Editing a nanobody against a pentatricopeptide repeat protein

The target was a pentatricopeptide repeat-containing protein from Poales.

Target sequence: MLRFGTQLHARISKNGLYASNTFVCNSFISLYANCGLTDESEQVFHEMPKRDVISWNSVIQGLGQNGCSRKALEIAETALDSNVCNENTFIAILTSCSHAGLVVEGLNYFNLMSQKYGIEPKLDHYICAIDMLGRAGRLQQAYDLLRRMPFAADSVAWSTLLNACLIHKNITEGRSAAREL

Starting nanobody, numbered sequentially along the chain: QVQLQESGGGLVQAGGSLRLSCAASGRTDSIRVVGWFRKAPGKEREFVAAIDLSDGGTYYADSVKGRFAFSRDNAKNTVYLQMNSLKPEDTAVYYCVALADNEDSTYNLPFLFYWGQGTQVTVSS

The predicted pose of the binder on its target:
């Protein structure tokens, strides 16, 4: 219950647990974001005395999932400039780009993971990139990426590509290729 | 160009089994992946399973894993989906889909996507 969560937040803040416990603050960042309360989520993030990579990832992901992808990427750039990032930071970045249709930007971040930040893309990063391309109707690029990634595709990778193909079936040209369900 | 024909659907009691067939005709040597989707009334279309014909790898949605299994008959260009321990929630129209490599660059498309007309599976309680 959101009202219970905000009352609990106020009680914890008065008792000082909030100010010295990064885990508690990170939990409230996620709580507010999951309820669509992006201003409150950001307020916790900006007021907490000590942030870790989970704090940054939580606020980036929360903003991205609530349609505030531009602000999510602004915060992500601050995290990257401060070298406070890990593989989950890039998951949050790529999903934010995917939701906003920012394909060029998302592919740039995907390439920069290893080249600038020393973080090798894992299967989940490839799936995010495939999903981003698929949502944008760039099915050929999505298929090429799935085939070329250095991982065996799992059920999520194949379902992601095939769902995109079904949604955008009129792009896979050839009169025998497309049919409405 | 590829045509897909599903068969093997029908009515079955809960706990029973059915075997779906996806028979491919036309230029079948280009098919890389065969998959199944299902659509139940009032639900979104969902992924069921896929087989990568190049290495034989199989992939299943969590809801069917352990109950459904692929087999294939290369002489007939047919992929089978054995569906065991069927539940009422498996009731749906099942669609076979295929990804085929496009070696001819005439269409500037590295792959083509095909699907069939669907076969009804009904599981009674």
């Amino acid at each position: 219950m959101l009202r219970f969560g905000t009352q609990l937040h106020a009680r914890i803040s008065k008792n000082g647990l909030y100010a010295s416990n990064t885990f508690v603050c990170n939990s409230f960042i996620s709580l507010y974001a999951n309820c669509g309360l992006t201003d409150e989520s950001e307020q916790v993030f900006h007021e907490m005395p000590k942030r870790d990579v989970i704090s940054w990832n939580s606020v980036i992901q929360g903003l991205g999932q609530n349609g505030c992808s531009r602000k999510a990427l602004e915060i992500a750039e601050t995290a990257l400039d401060s070298n406070v990032c890990n593989e989950n930071t890039f998951i949050a970045i790529l999903t934010s780009c995917s939701h906003a249709g920012l394909v060029v930007e998302g592919l740039n971040y995907f390439n920069l993971m290893s080249q600038k930040y020393g973080i090798e893309p894992k299967l989940d990063h490839y799936i995010c990139a495939i999903d981003m391309l698929g949502r944008a109707g760039r099915l050929q690029q999505a298929y090429d990426l799935l085939r070329r990634m250095p991982f065996a595709a799992d059920s999520v990778a194949w379902s992601t590509l095939l769902n995109a193909c079904l949604i955008h079936k009129n792009i896979t040209e050839g009169r025998s290729a497309a049919r409405e369900l | 160009q590829v045509q897909l024909q599903e068969s093997g659907g029908g009515l079955v009691q809960a706990g029973g089994s059915l075997r779906l067939s996806c028979a491919a005709s036309g230029r079948t040597d280009s098919i890389r992946v065969v998959g199944w989707f299902r659509k139940a009334p009032g639900k979104e279309r969902e992924f069921v399973a896929a087989i990568d014909l190049s290495d034989g790898g199989t992939y299943y949605a969590d809801s069917v894993k352990g109950r459904f299994a692929f087999s294939r008959d290369n002489a007939k260009n047919t992929v089978y989906l054995q569906m065991n321990s069927l539940k009422p929630e498996d009731t749906a129209v099942y669609y076979c889909v295929a990804l085929a490599d496009n070696e001819d660059s005439t269409y500037n498309l590295p792959f083509l996507f095909y699907w069939g007309q669907g076969t009804q599976v009904t599981v009674s309680s």

All structures and binding outcomes described here were computed, and none has been checked by experiment.

Trial 1. The edit was F113S, in the binder's CDR3, where the phenylalanine lay against target residues C165, L166 and T172. Computationally, the binder carrying F113S bound less well than its parent, the starting design, and the edit was dropped. The variant had no reliable placement on the target, so its contacts could not be read. A small, polar serine would probably leave bare the largely nonpolar patch that the ring had covered.

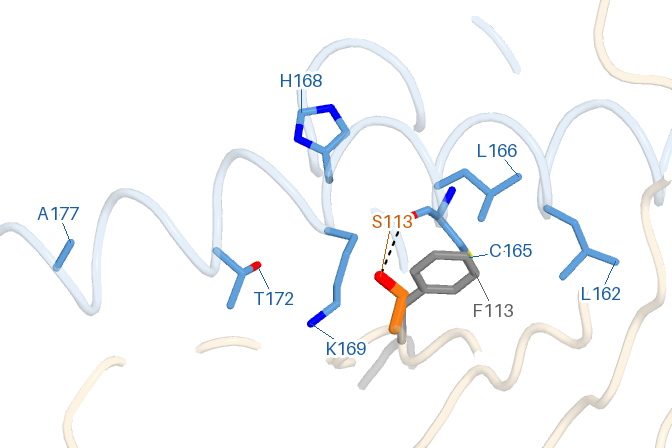
Close-up of F113S with target residues including C165, L166 and T172, showing the old side chain in gray, the new one in orange and the target's residues in blue. Throughout, dashed lines are the polar contacts of just the one model drawn; the text counts only contacts that most of the models share.

Trial 2. V33R in CDR1 was combined with F113L in CDR3. The binder's V33 rested on target W158, and F113 on C165, L166 and T172. The variant showed much poorer predicted binding than the parent, with no dependable pose. Arginine may have been too long and too charged for a valine's place beside a tryptophan, and leucine, though hydrophobic, lacks a flat aromatic face. Either edit could have done the damage.

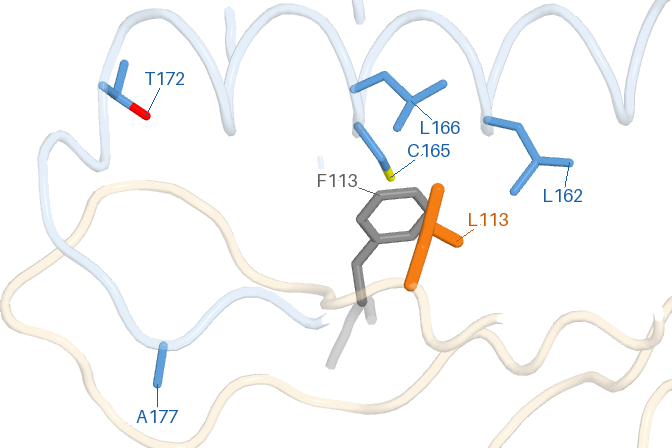
Close-up of F113L with target residues L162, C165, L166, T172 and A177.

Trial 3. D52M in CDR2 came with P110K in CDR3. The binder's D52 only grazed target W158, while P110 sat against Q140. For this pair the predicted verdict was unfavorable, and the parent stayed. The model could not place the variant with confidence. Together the edits removed a negative charge and added a positive one, which may have suited this face of the target poorly, but their effects could not be separated.

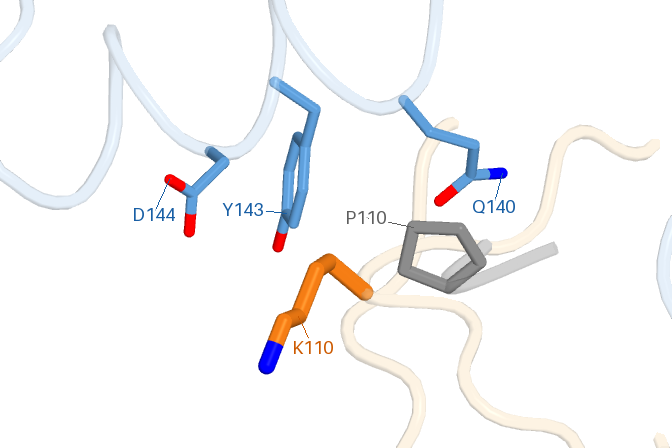
Close-up of P110K with target residues Q140, Y143 and D144.

Trial 4. Two CDR3 residues were enlarged, by L99Y and Y114W. The leucine touched target Y143 and L162, and the tyrosine touched S176. In the calculation, the binder carrying both bound far less well than the parent and found no convincing pose. Crowding was a plausible cause, since a rigid tyrosine needs more room than leucine between two large target side chains, though the tryptophan could equally have been responsible.

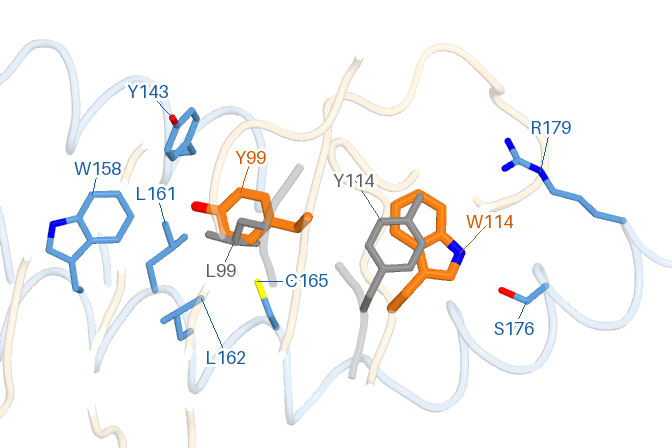
Close-up of L99Y and Y114W with target residues including Y143, L162 and S176.

Trial 5. T58S removed a methyl group from a CDR2 residue that had no consistent contact with the target. The T58S variant was predicted to bind more poorly than the parent, and its position on the target was uncertain. The contacts did not explain this. Threonine favors an extended backbone more than serine does, so an effect on the nanobody's own shape was conceivable.

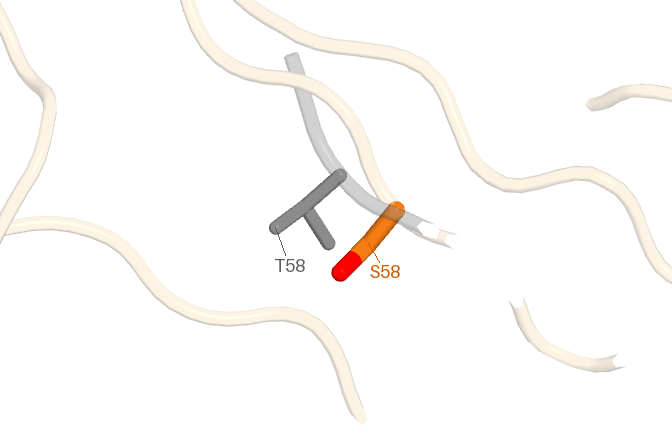
Close-up of T58S, with no target residue near enough to be drawn.

Trial 6. The edit was F111S in CDR3. This phenylalanine packed against target L139, Q140, Y143, C165 and T172, and its backbone made a hydrogen bond to Q140. Here the computed verdict was strongly unfavorable, and no trustworthy pose emerged. Serine retains the backbone atoms needed for that bond, so the likelier cause was the loss of a ring that had spanned a broad, partly hydrophobic surface.

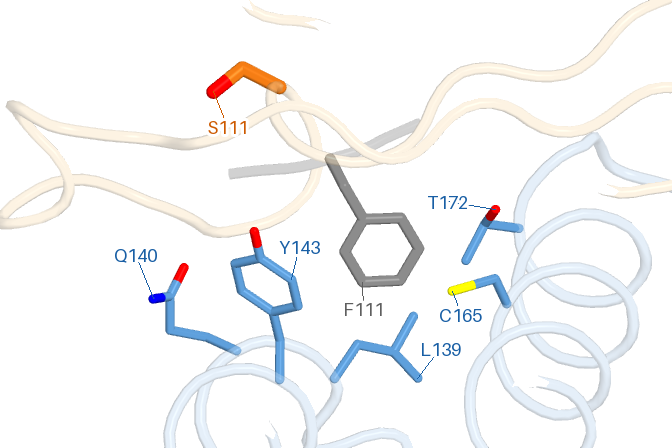
Close-up of F111S with target residues L139, Q140, Y143, C165 and T172.

Trial 7. L109K and P110E put opposite charges on adjacent CDR3 positions, both of which had leaned on target Q140. Computationally, this binder bound far better than the parent, and it became the new parent with both edits. K109 and E110 only brushed Q140, but the nanobody as a whole shifted. Its V33 gained packing on target Y143, and F47 and A50 on W158, while Y59 left D154 and S155, and L99 left Y143. The gain seemed to come from this reseating, since the new side chains touched so little. Replacing proline may have freed the loop, and replacing leucine may have removed an exposed greasy group, but neither edit was tested alone.

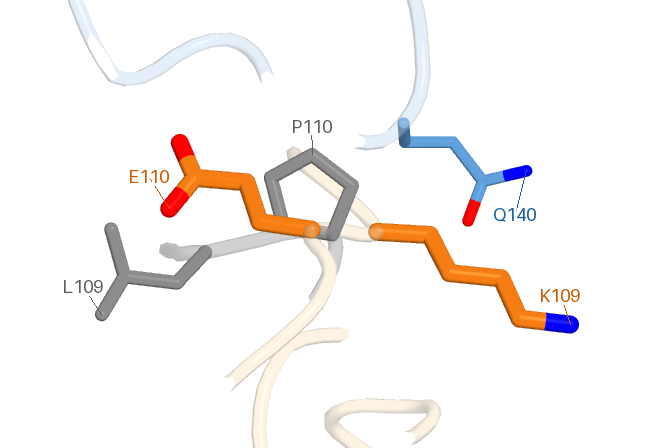
Close-up of L109K and P110E with target Q140, the old binder laid onto the new pose.

Trial 8. The edit was D52V in CDR2. In the new parent, D52 formed a salt bridge with target R147, hydrogen-bonded to Y143, and packed on Y143 and W158. The D52V variant showed much weaker predicted binding and was discarded. Valine kept only the contact with W158, and the pose moved again. The binder's V33 came off Y143, and F47 and A50 came off W158. Backbone hydrogen bonds from K109 and F111 to Q140, and packing of F111 on C165, appeared but did not compensate. The carboxylate had probably been holding the nanobody in register through polar interactions that valine cannot make.

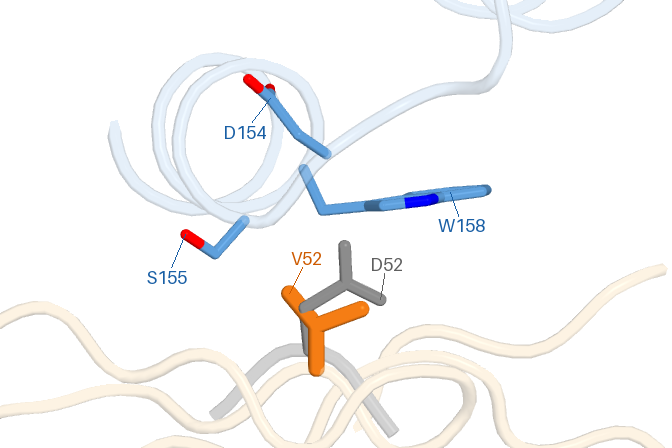
Close-up of D52V with target residues D154, S155 and W158, the old binder laid onto the new pose.

Trial 9. G35R placed a long, charged side chain at a CDR1 position where glycine made only glancing contact with target L162. The predicted verdict on G35R went heavily against it, and the variant could not be placed reliably. Glycine probably let the target's helix approach closely, whereas arginine would have needed both room and a partner for its charge in a hydrophobic neighborhood.

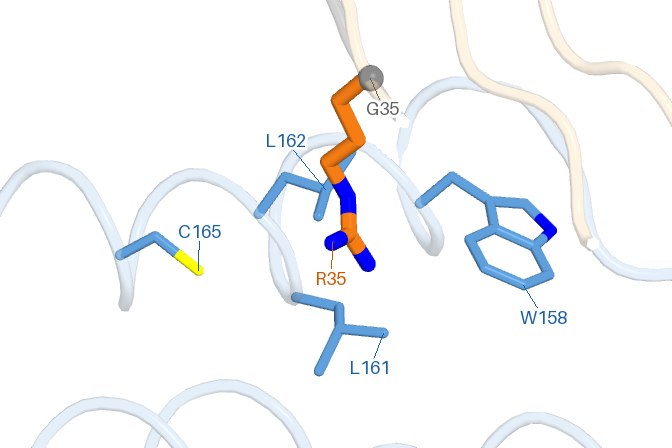
Close-up of G35R with target residues W158, L161, L162 and C165, the variant laid onto the earlier design's pose.

Trial 10. Y59W exchanged one aromatic residue for another in CDR2, where the tyrosine lay on target A153 and W158. In the model, the binder carrying Y59W bound better than the parent and took its place. W59 hydrogen-bonded to the backbone of A153 and packed on D154, S155 and W158. Elsewhere, the binder's R45 gained a hydrogen bond to N163, L99 reached L139, and F113 reached L166. F47 lost L162, W115 lost C165, and S54 lost its hydrogen bond to Y143. The indole likely suited this junction of loop and helix because it offers a wider face together with an NH that can donate to a backbone carbonyl.

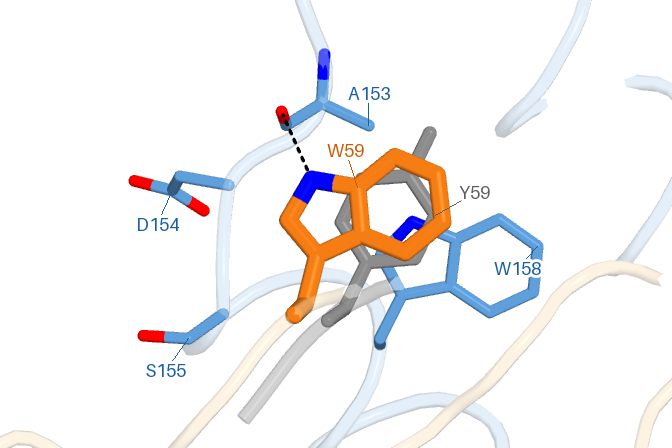
Close-up of Y59W with target residues A153, D154, S155 and W158.

Trial 11. S54T added a methyl group in CDR2, where the serine was only just in reach of target Y143 and R147. The S54T variant showed essentially unchanged predicted binding, so the parent was kept. Threonine made only light contact with Y143. The position apparently lay at the rim of the interface, where a small change that preserved the hydroxyl mattered little.

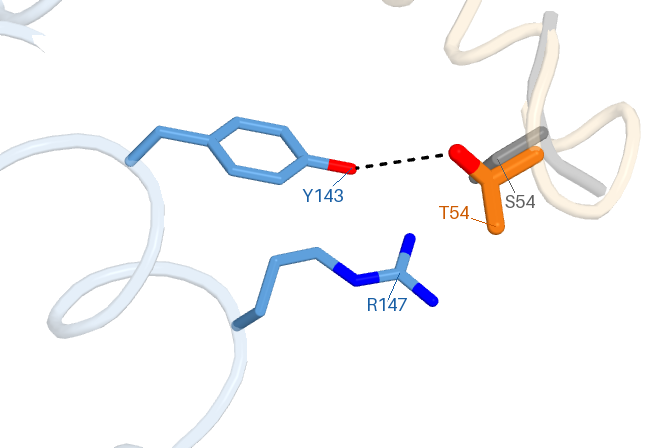
Close-up of S54T with target residues Y143 and R147.

Trial 12. The edit was F111I, at the CDR3 phenylalanine that now packed on target L139, Q140 and Y143. For F111I the computed verdict was sharply unfavorable, with no settled pose. Taken with the earlier serine, this suggested that hydrophobicity alone was not enough. Isoleucine is shorter and branches close to the backbone, and it probably could not reproduce the reach and flat surface of the ring.

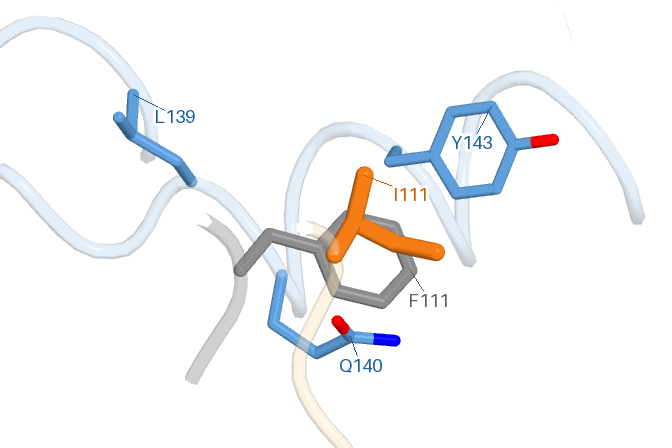
Close-up of F111I with target residues L139, Q140 and Y143.

Trial 13. E110Q and F113D were made together in CDR3. By this stage E110 packed on target R138 and L139 and hydrogen-bonded to the backbone of L139 and Q140. F113 packed on C165, L166 and K169, with a backbone hydrogen bond to K169. Computationally, the double variant bound far less well than the parent. Q110 merely skimmed G137 and Q140, and D113 touched L139 in place of the ring's former partners. The binder's L99 moved from L139 to C165, while F47 regained L162 and S54 its hydrogen bond to Y143. Neutralizing the glutamate and putting a charge at a hydrophobic site could each have contributed to the decline.

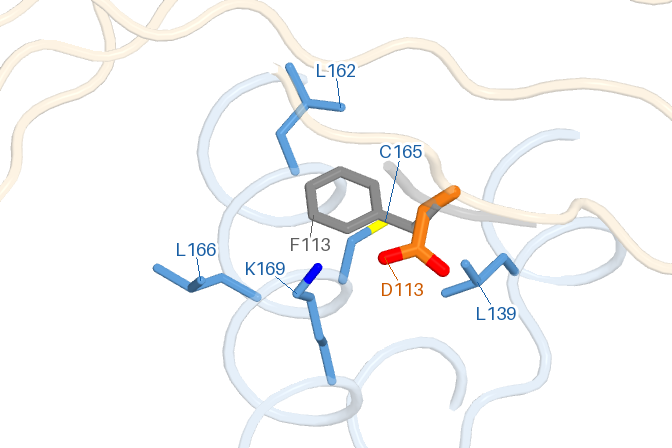
Close-up of F113D with target residues L139, L162, C165, L166 and K169.

Trial 14. D52Y put an aromatic ring in place of the CDR2 aspartate that paired with target R147, hydrogen-bonded to Y143 and touched W158. The D52Y variant showed far poorer predicted binding, and its pose was unresolved. Tyrosine can make hydrogen bonds, but it is much bulkier and cannot form the salt bridge. As with valine, and consistent with the earlier pair containing methionine, the missing carboxylate was the simplest explanation.

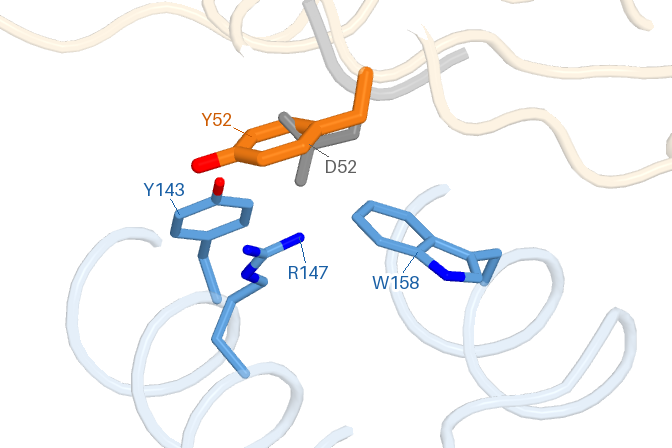
Close-up of D52Y with target residues Y143, R147 and W158, the variant laid onto the earlier design's pose.

Trial 15. D55W in CDR2 was paired with F111T in CDR3. The binder's D55 formed a salt bridge with target R147, and F111 lay on L139, Q140 and Y143. The modelled verdict on the pair was very unfavorable, and no reliable complex was obtained. Given the serine and isoleucine results, losing F111 could have been enough by itself, so the cost of giving up the D55 salt bridge remained unknown.

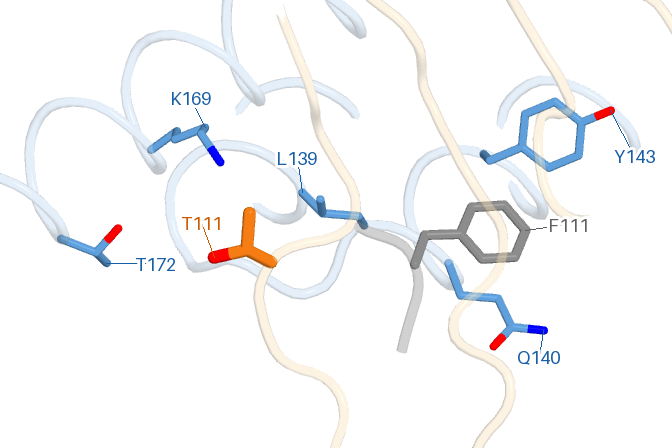
Close-up of F111T with target residues including L139, Q140 and Y143, the variant laid onto the earlier design's pose.

Trial 16. The edit was E110M, at the CDR3 glutamate that packed on target R138 and L139 and hydrogen-bonded to the backbone of L139 and Q140. The binder carrying E110M was computed to bind far less well than the parent, and it had no well-defined pose. Target L139 and Q140 begin a helix, where exposed backbone NH groups welcome a carboxylate. Methionine has similar length but no charge and little ability to accept hydrogen bonds, so it probably could not cap that helix. The loss of those bonds in the glutamine-containing variant fitted the same reading.

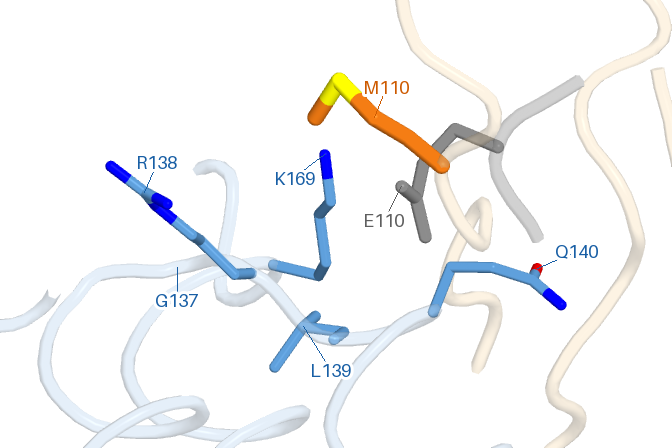
Close-up of E110M with target residues G137, R138, L139, Q140 and K169.

The best design was the one from trial 10, carrying Y59W, L109K and P110E. It was predicted to bind far better than the starting nanobody, although its modelled interface was only moderately certain.

Final sequence: QVQLQESGGGLVQAGGSLRLSCAASGRTDSIRVVGWFRKAPGKEREFVAAIDLSDGGTWYADSVKGRFAFSRDNAKNTVYLQMNSLKPEDTAVYYCVALADNEDSTYNKEFLFYWGQGTQVTVSS

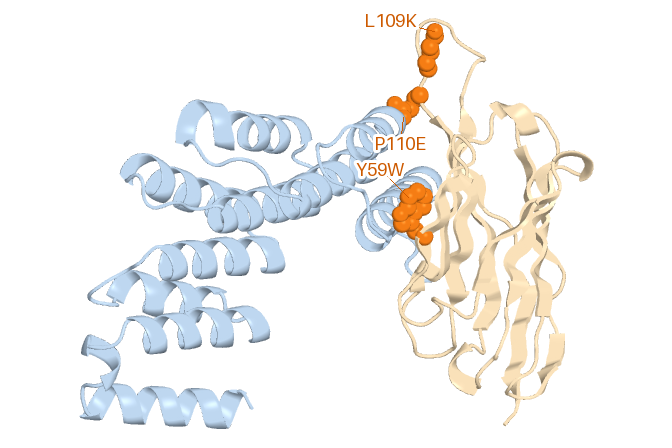
The whole final complex, with the target in pale blue, the binder in pale orange and the side chains that differ from the start as orange spheres.

For this target, the predictions favor aromatic packing on the helices, held in register by well-placed carboxylates. The binder needs phenylalanine at 111 against target L139, Q140 and Y143, and appears to prefer it at 113 against C165, L166 and K169. Tryptophan is favored over tyrosine at 59, beside target A153 to S155 and W158. Aspartate at 52 serves target Y143 and R147, and glutamate at 110 meets the backbone of L139 and Q140. The binder's D55 also pairs with R147, and K109 accompanied the large gain, but neither was tested alone. V33, L99 and the framework residues F37, R45, F47, Y95 and W115 complete the modelled surface, while position 54 tolerates serine or threonine. The predictions argue against shrinking the CDR3 phenylalanines, removing the charge at 52 or 110, or putting a large, charged residue at G35. With less certainty, they also discourage added bulk at 33, 99 or 114, and even a conservative change at T58.